The target is the bacterial phosphohistidine phosphatase SixA.

Target sequence: MLELYVMRHAKSSWDNLQLPDHDRPLSDRGKRNAKKICEFFVKKQIKFDLVLVSSSIRTKKTLKILQKKLEKPKKIITSKSLYLADENKIALKIKKIKKDYKKVLLINHEPAVTNLVNYLVKNKENSLFKLMNYKFPTAAFAKIVFDLDNWSKINDRTGLLKNFIRPKDI

Starting binder sequence: MIKFLMIITIIIMFILNFLIIVLRFLLKILKNIADNSDDENKKKAEKKAKILEKIIYQLYDLFDYVEDKYEDLKKEDKKKKKK

Co-folded model of the target and the binder:
């Protein structure tokens, strides 16, 4: 069983309009919502083997907040190639993950997070799938489970959407 | 007054959502052009698609910012009614 957690970064700040998009920090509400999601992962005893995170400040800071209470993953990969990557490029990177990493967290950006889940998931009549496609809020995550033993075998419609959690659900 | 500001934020969110829908449609067209084009035209379409993805991306973040302001106003309005 492979598990992919697709998370959109926490809410960013628009306070400094002169910053490049890549460098926009989290807002105070974004920090609070990321803490809620961190507490949810801790309460559910979720531990990640690998974290894939975009190089932007807001994705890295989202991860930083999770790291305050979550058990340390076996590996964290920060990649500039995940910044503004489309779902196809992200899927290719996921296919290269070692099979030893069973639980993977991806922290990325919209629309890529929605598009990636649409690409990977086969149970599209699921109410959570419809809710996610209506709106994938900041700091929310979708959990996809694959009945596979290797990430190289993931493809379109090979996964099941098992959960979609928003900060307001907590 | 609070209700007036709430209406303004709703209008802004509607405009942003509509713009996001339109730009996502254009992005789909650009990606289709890139997939069906030869070397130079493929590269031009891919470059435009990357710029458009960046714009759409920032619009999602801006929408969430405006939505947050609406929710703050809604909570403030609810507190005023209880007093």
């Amino acid at each position: 069983m492979l598990e992919l957690y697709v998370m959109r970064h926490a809410k960013s700040s628009w306070d400094n309009l002169q910053l490049p998009d890549h460098d926009r920090p989290l807002s105070d509400r974004g920090k609070r919502n990321a803490k809620k999601i961190c507490e949810f992962f801790v309460k559910k005893q979720i531990k990640f083997d690998l974290v894939l995170v975009s190089s932007s400040i807001r994705t890295k800071k989202t991860l930083k907040i999770l790291q305050k209470k979550l058990e340390k993953p076996k590996k964290i990969i920060t990649s500039k190639s995940l910044y503004l990557a489309d779902e196809n490029k992200i899927a290719l990177k996921i296919k290269k993950i070692k099979k030893d990493y069973k639980k993977v967290l991806l922290i990325n950006h919209e629309p890529a997070v929605t598009n990636l889940v649409n690409y990977l998931v086969k149970n599209k009549e699921n109410s959570l799938f419809k809710l996610m496609n209506y709106k994938f809020p900041t700091a929310a995550f979708a959990k996809i489970v694959f009945d596979l033993d290797n990430w190289s075998k993931i493809n379109d419609r090979t996964g099941l959407l098992k959960n979609f959690i928003r900060p307001k659900d907590i | 007054m609070i209700k007036f500001l709430m209406i303004i934020t709703i209008i802004i969110m509607f405009i942003l959502n509509f713009l996001i829908i339109v730009l996502r449609f254009l992005l789909k067209i650009l990606k289709n052009i890139a997939d069906n084009s030869d070397d130079e035209n493929k590269k031009k379409a891919e470059k435009k698609a990357k710029i458009l993805e960046k714009i759409i991306y920032q619009l999602y973040d801006l929408f969430d910012y405006v939505e947050d302001k609406y929710e703050d106003l809604k909570k403030e309005d609810k507190k005023k009614k209880k007093k």

All structures and binding effects described here come from computation rather than measurement.

## Trial 1: position 72

Q: Does D to E at position 72 of the binder help, hurt or leave binding unchanged?

A: It is predicted to hurt. The mutation lengthens an acidic side chain in the binder's second helix. Neither version can be placed reliably on the target, so contacts cannot explain the drop. The starting binder remains the best design so far.

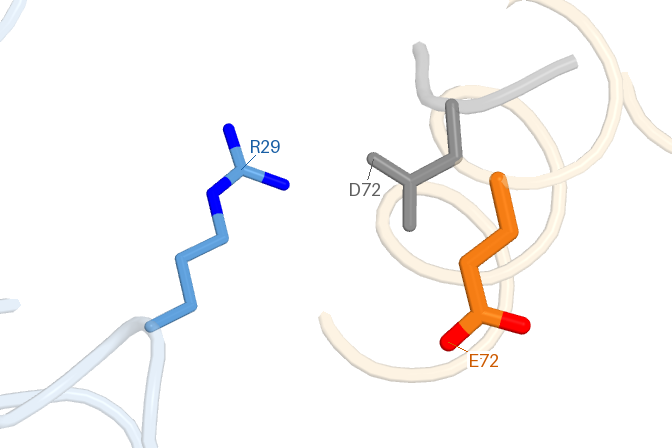
D to E at binder position 72 near target R29, with the old side chain gray, the new one orange and target residues blue. Each close-up shows one of several predicted models, with close polar atoms joined by dashes; some don't hold up in repeat predictions, and the text doesn't count them.

## Trial 2: position 75

Q: Does K to N at position 75 bring about stronger binding than the best design so far?

A: No, predicted binding is about the same. The shorter, uncharged N75, in the second helix, only grazes target R29, while K75 has no dependable placement for comparison. The mutation is not kept.

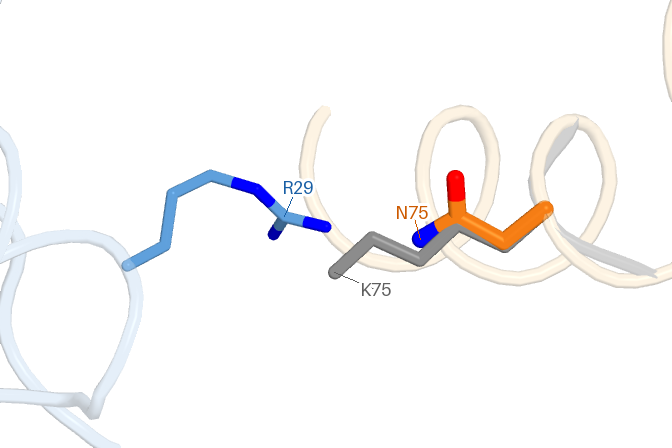
K to N at binder position 75 near target R29, with the old binder overlaid on the new pose.

## Trial 3: position 64

Q: Does D to W at position 64 give the target a stronger partner?

A: No, a weaker one is predicted. A large aromatic ring replaces a small acid in the second helix. Docking is uncertain before and after, leaving the cause open, and D64 stays.

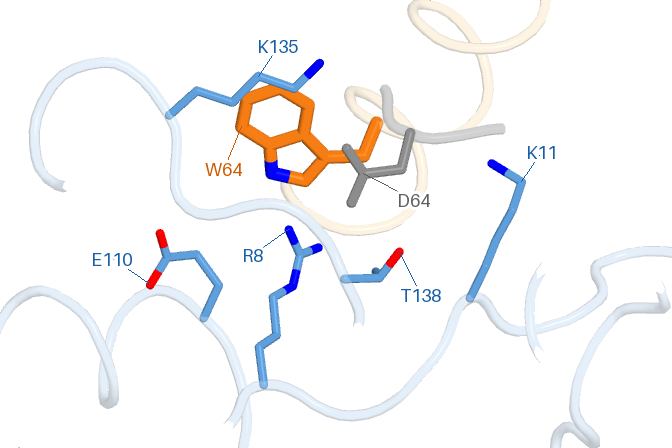
D to W at binder position 64, with target R8, K11, E110, K135 and T138.

## Trial 4: position 64

Q: If I introduce D to Y at position 64, does binding go down?

A: Yes, it is expected to drop. Tyrosine offers a hydroxyl for hydrogen bonding but, like tryptophan, is bulky and uncharged. There is no trustworthy pose to interpret, and the mutation is discarded.

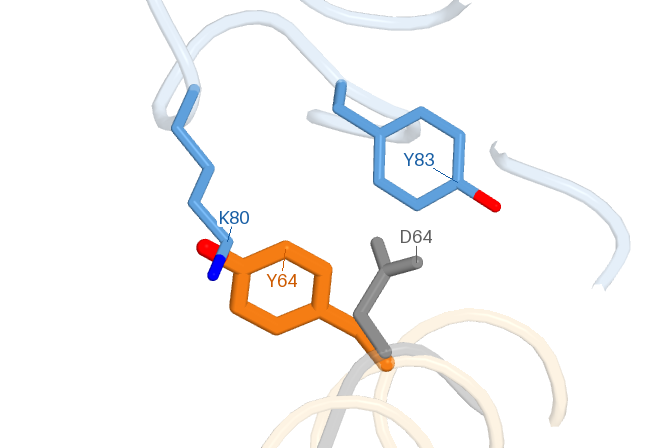
D to Y at binder position 64 near target K80 and Y83, with the old binder overlaid on the new pose.

## Trial 5: position 64

Q: How would you rate D to H at position 64: helpful, harmful or neutral?

A: Harmful, by prediction. Even this smaller, more polar ring fares worse than aspartate. The binder's placement is still unresolved, so no particular contact can be blamed, and D64 stays.

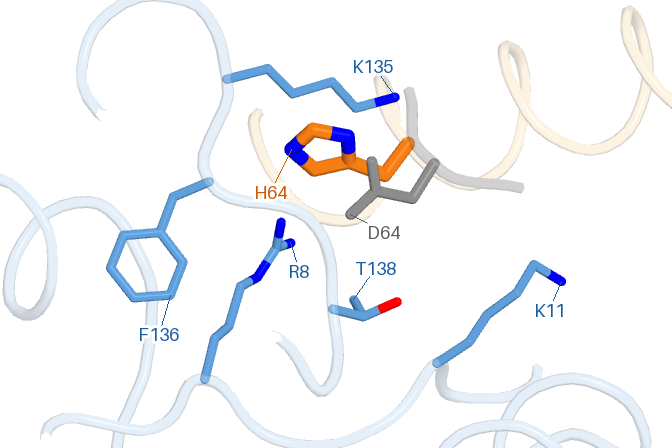
D to H at binder position 64, with target R8, K11, K135, F136 and T138.

## Trial 6: position 67

Q: Does E to Q at position 67 strengthen binding?

A: No, computed binding roughly matches the best design so far. Glutamine removes a charge from the second helix while preserving the side chain's size. Neither version docks convincingly, so this says little about the charge's role. E67 is retained.

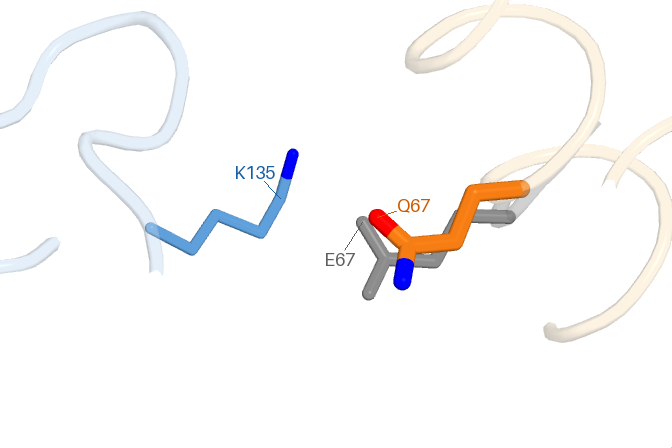
E to Q at binder position 67, with target K135.

## Trial 7: position 68

Q: Could you check whether D to P at position 68 makes a stronger partner for the target?

A: It makes a weaker one in the prediction. Proline lacks a backbone NH and may distort the second helix, besides removing a negative charge. With no reliable pose, either explanation is conjecture. The mutation is dropped.

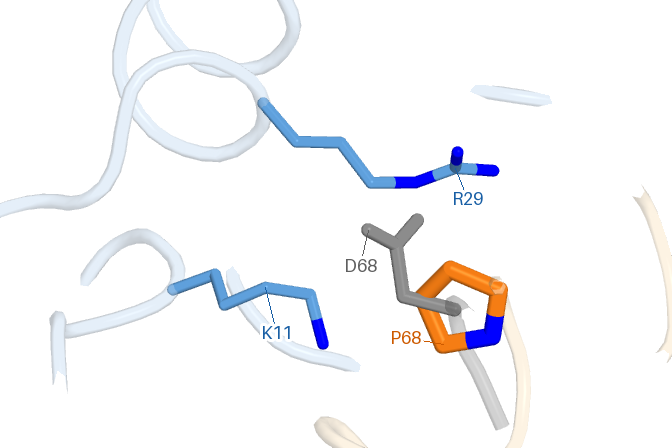
D to P at binder position 68, with target K11 and R29.

## Trial 8: position 68

Q: So if I introduce D to K at position 68, does binding fall?

A: Yes, predicted binding falls. Lysine suits helices but reverses the charge. Both replacements here remove the acid, hinting that it matters, although the uncertain docking cannot confirm this. D68 stays.

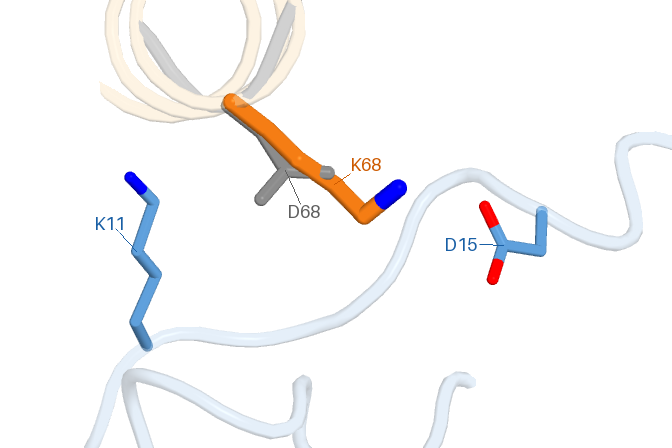
D to K at binder position 68 near target K11 and D15, with the old binder overlaid on the new pose.

## Trial 9: position 64

Q: Is D to S at position 64 helpful, harmful or neutral?

A: It is predicted to be about neutral, and the pose remains doubtful. Serine also removes the charge, so the setbacks with W, Y and H may owe more to their bulk. The starting binder is still the best design so far.

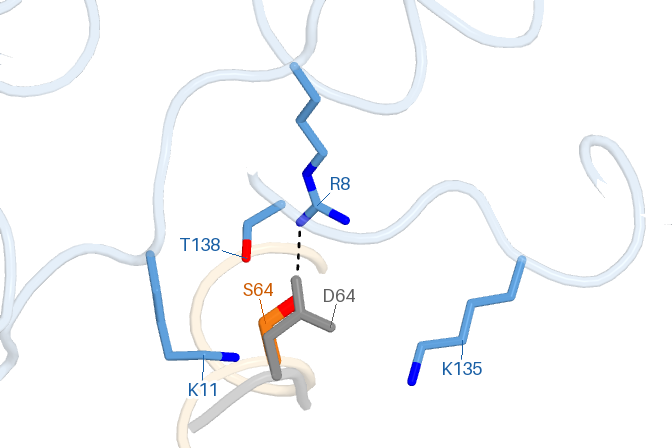
D to S at binder position 64, with target R8, K11, K135 and T138.

## Trial 10: position 65

Q: Does Y to H at position 65 bring about stronger binding?

A: Yes, stronger binding is predicted. With Y65 the binder has no dependable placement, whereas H65, in the second helix, rests against W14 in a target loop. The smaller ring may fit beside the tryptophan more easily, though there is no reliable earlier pose to compare. H65 is carried forward.

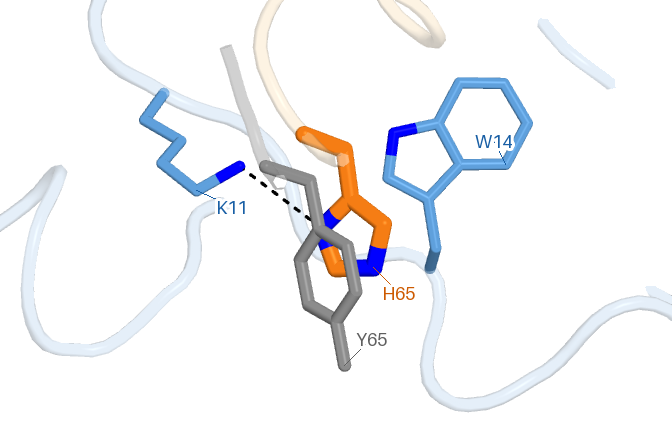
Y to H at binder position 65, with target K11 and W14.

## Trial 11: position 4

Q: Does F to L at position 4 give the target a stronger partner than the best design so far?

A: No, an equivalent one is predicted. This position lies early in the binder's first helix, and neither hydrophobic side chain touches the target consistently, which probably explains the indifference. F4 stays.

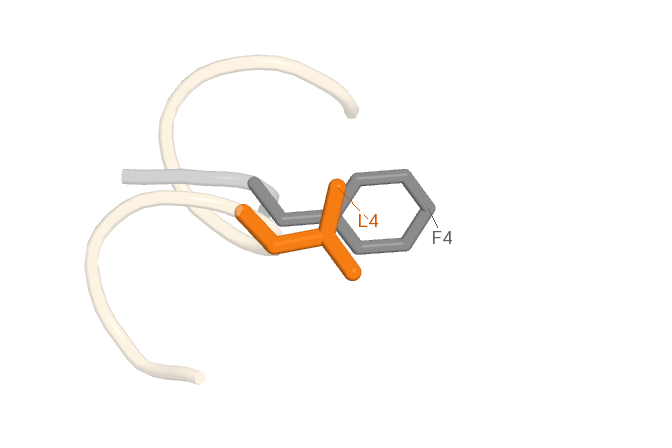
F to L at binder position 4, with no target residue close enough to draw.

## Trial 12: position 60

Q: If I introduce Y to I at position 60, does binding go down?

A: No, it is expected to hold about steady. Y60, in the second helix, lies against target E110 and P111, while I60 keeps only E110.

Elsewhere, binder R24 gains a salt bridge to target E110, and binder K31 switches its salt bridge from target D86 to E87. Binder E53 comes close to the similarly charged target E87. Binder K54 leaves target L84, and binder Y57 loses its hydrogen bond to the backbone of target A85. Gains and losses may cancel, and the mutation is not kept.

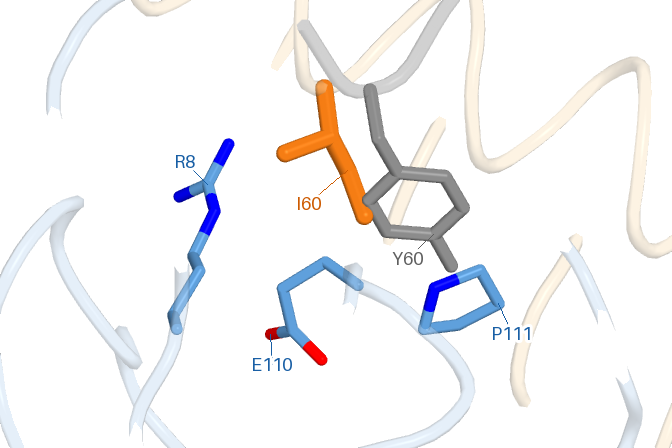
Y to I at binder position 60, with target R8, E110 and P111.

## Trial 13: position 73

Q: How does L to A at position 73 rate: helpful, harmful or neutral?

A: Roughly neutral, by prediction. Neither residue at this second-helix position makes lasting contact with the target, so trimming the side chain appears to cost the interface little. L73 is retained.

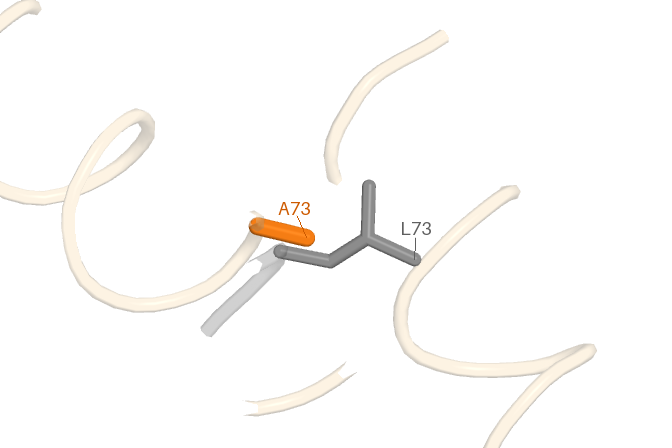
L to A at binder position 73, with no target residue close enough to draw.

## Trial 14: position 64

Q: With H65 now in place, does D to Y at position 64 produce stronger binding?

A: No, predicted binding weakens. Binder D64 forms salt bridges with R8 in a target strand and K135 in a target loop. With Y64, the binder can no longer be placed with confidence. A small acid suits these basic neighbors, and tyrosine both removes the charge and adds bulk. Serine's neutral result on the starting binder cautions against blaming charge alone. D64 stays.

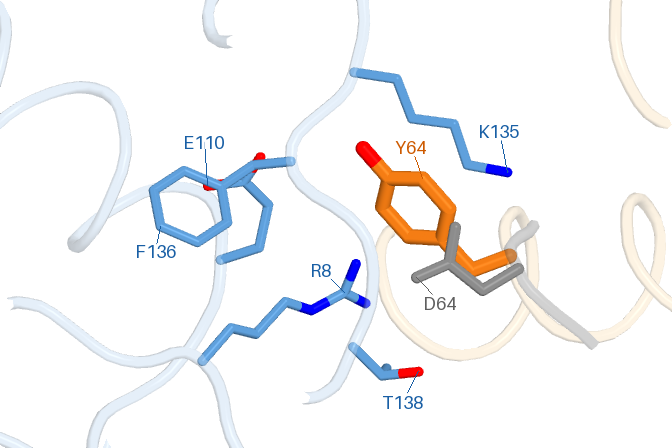
D to Y at binder position 64, with target R8, E110, K135, F136 and T138.

## Trial 15: position 60

Q: Could you check whether Y to H at position 60 gives the target a stronger partner?

A: Yes, it is predicted to be stronger. H60 stays against target E110 but gives up Y60's contact with target P111, and the binder shifts. Binder R24 gains hydrogen bonds to target N133, including its backbone. As with isoleucine, binder K31 trades target D86 for E87, and the binder's K54 and Y57 lose their links to target L84 and A85, respectively.

Since isoleucine shares those changes without improving, the benefit may come from a polar ring beside the acidic E110 or from R24's new bonds. H60 joins H65 in the best design so far.

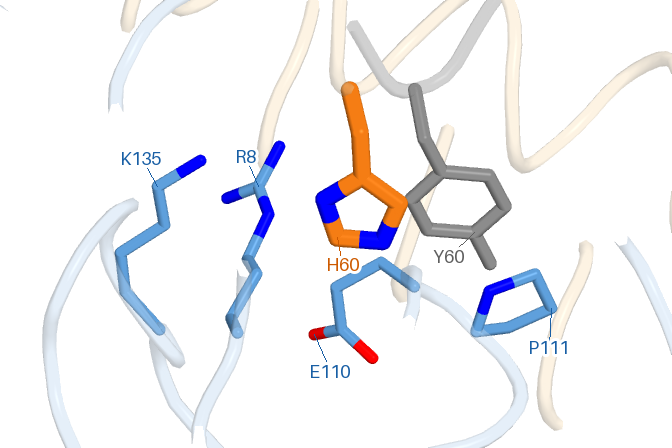
Y to H at binder position 60, with target R8, E110, P111 and K135.

## Trial 16: position 63

Q: So if I introduce F to L at position 63, does binding drop?

A: Yes, computed binding drops. F63, in the second helix, leans on target K135, whereas L63 makes no consistent target contact. The broad ring probably meets the lysine's hydrocarbon chain better. Binder E53 also loses touch with target P111. New packing between binder Y57 and target H109 and a salt bridge from binder E67 to target K135 apparently do not compensate. F63 stays.

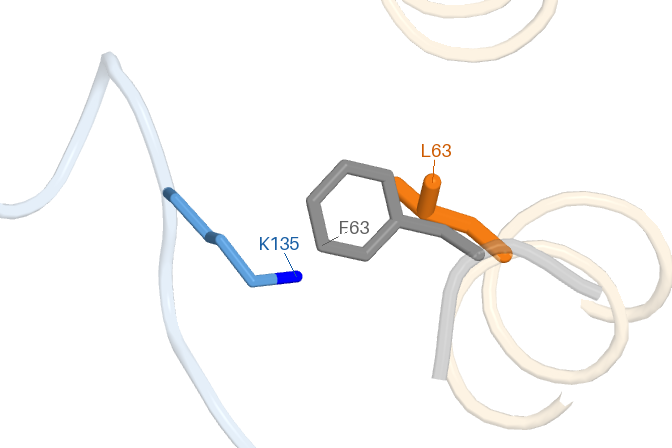
F to L at binder position 63, with target K135.

## Trial 17: position 53

Q: Does E to M at position 53 help, hurt or make no difference?

A: It is predicted to help greatly. E53, in the second helix, touches target P111 but sits near the target's negatively charged D86 and E87. M53 nestles against target L84, D86 and P111. Methionine likely relieves the repulsion while supplying a flexible, nonpolar surface for the leucine and proline.

The binder shifts as well. Its R24 gives up target N133 to lie against P111 and hydrogen bond with N115. Binder K31 gains packing against target D86, and binder Y57 loses a hydrogen bond to target D21. M53 is kept.

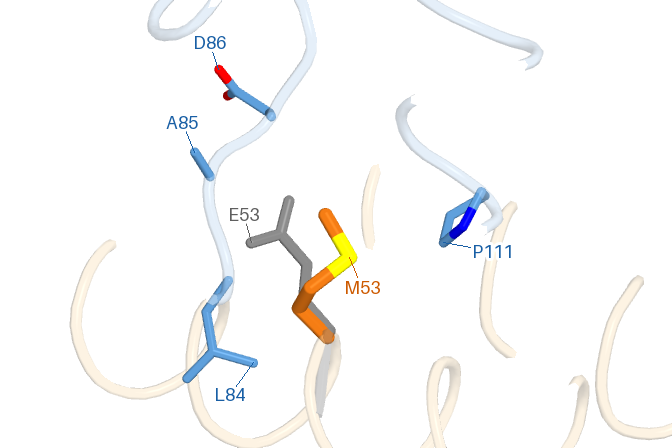
E to M at binder position 53 near target L84, A85, D86 and P111, with the old binder overlaid on the new pose.

## What this target wants from a binder

The best design overall carries Y to H at position 65, Y to H at position 60 and E to M at position 53. It is predicted to bind far better than the start, with a confidently modelled interface.

Final binder sequence: MIKFLMIITIIIMFILNFLIIVLRFLLKILKNIADNSDDENKKKAEKKAKILMKIIYQLHDLFDHVEDKYEDLKKEDKKKKKK

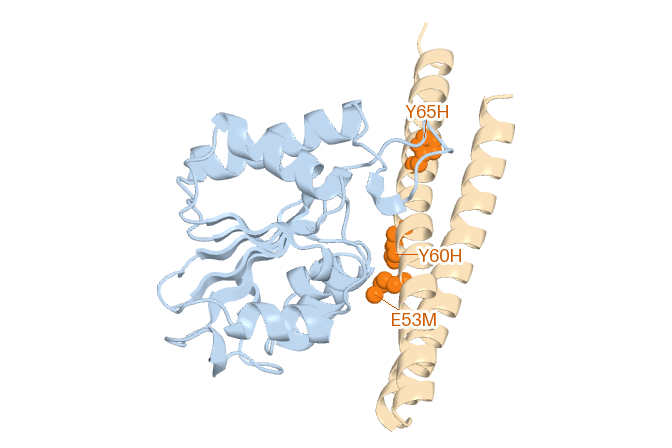
The whole final complex, with the target pale blue, the binder pale orange and side chains that differ from the start as orange spheres.

The predictions favor a second helix that matches several distinct target patches. Around target L84 and P111, they favor nonpolar packing from binder M53, supported by I56 against P111 and Y57, which touches both and hydrogen bonds to the L84 backbone. They prefer histidine to tyrosine at binder position 60, beside target E110, and at 65, where binder Q58 and L62 also contact target W14. Phenylalanine is preferred to leucine at 63.

The target's basic residues pair with binder acids: D61 with R8, R24 and R58; D64 with R8 and K135; E67 with K135; D68 with K11 and R29; and D72 with R29. From the first helix, binder K31 forms salt bridges with target D86 and E87, and binder R24 hydrogen bonds to target N115. Several of these contacts are never tested by mutation, so their individual importance is unknown.

The predictions argue against an acid at binder position 53 and bulky rings at 64. Less certainly, because those poses are unreliable, they also disfavor proline or lysine at 68 and a longer acid at 72.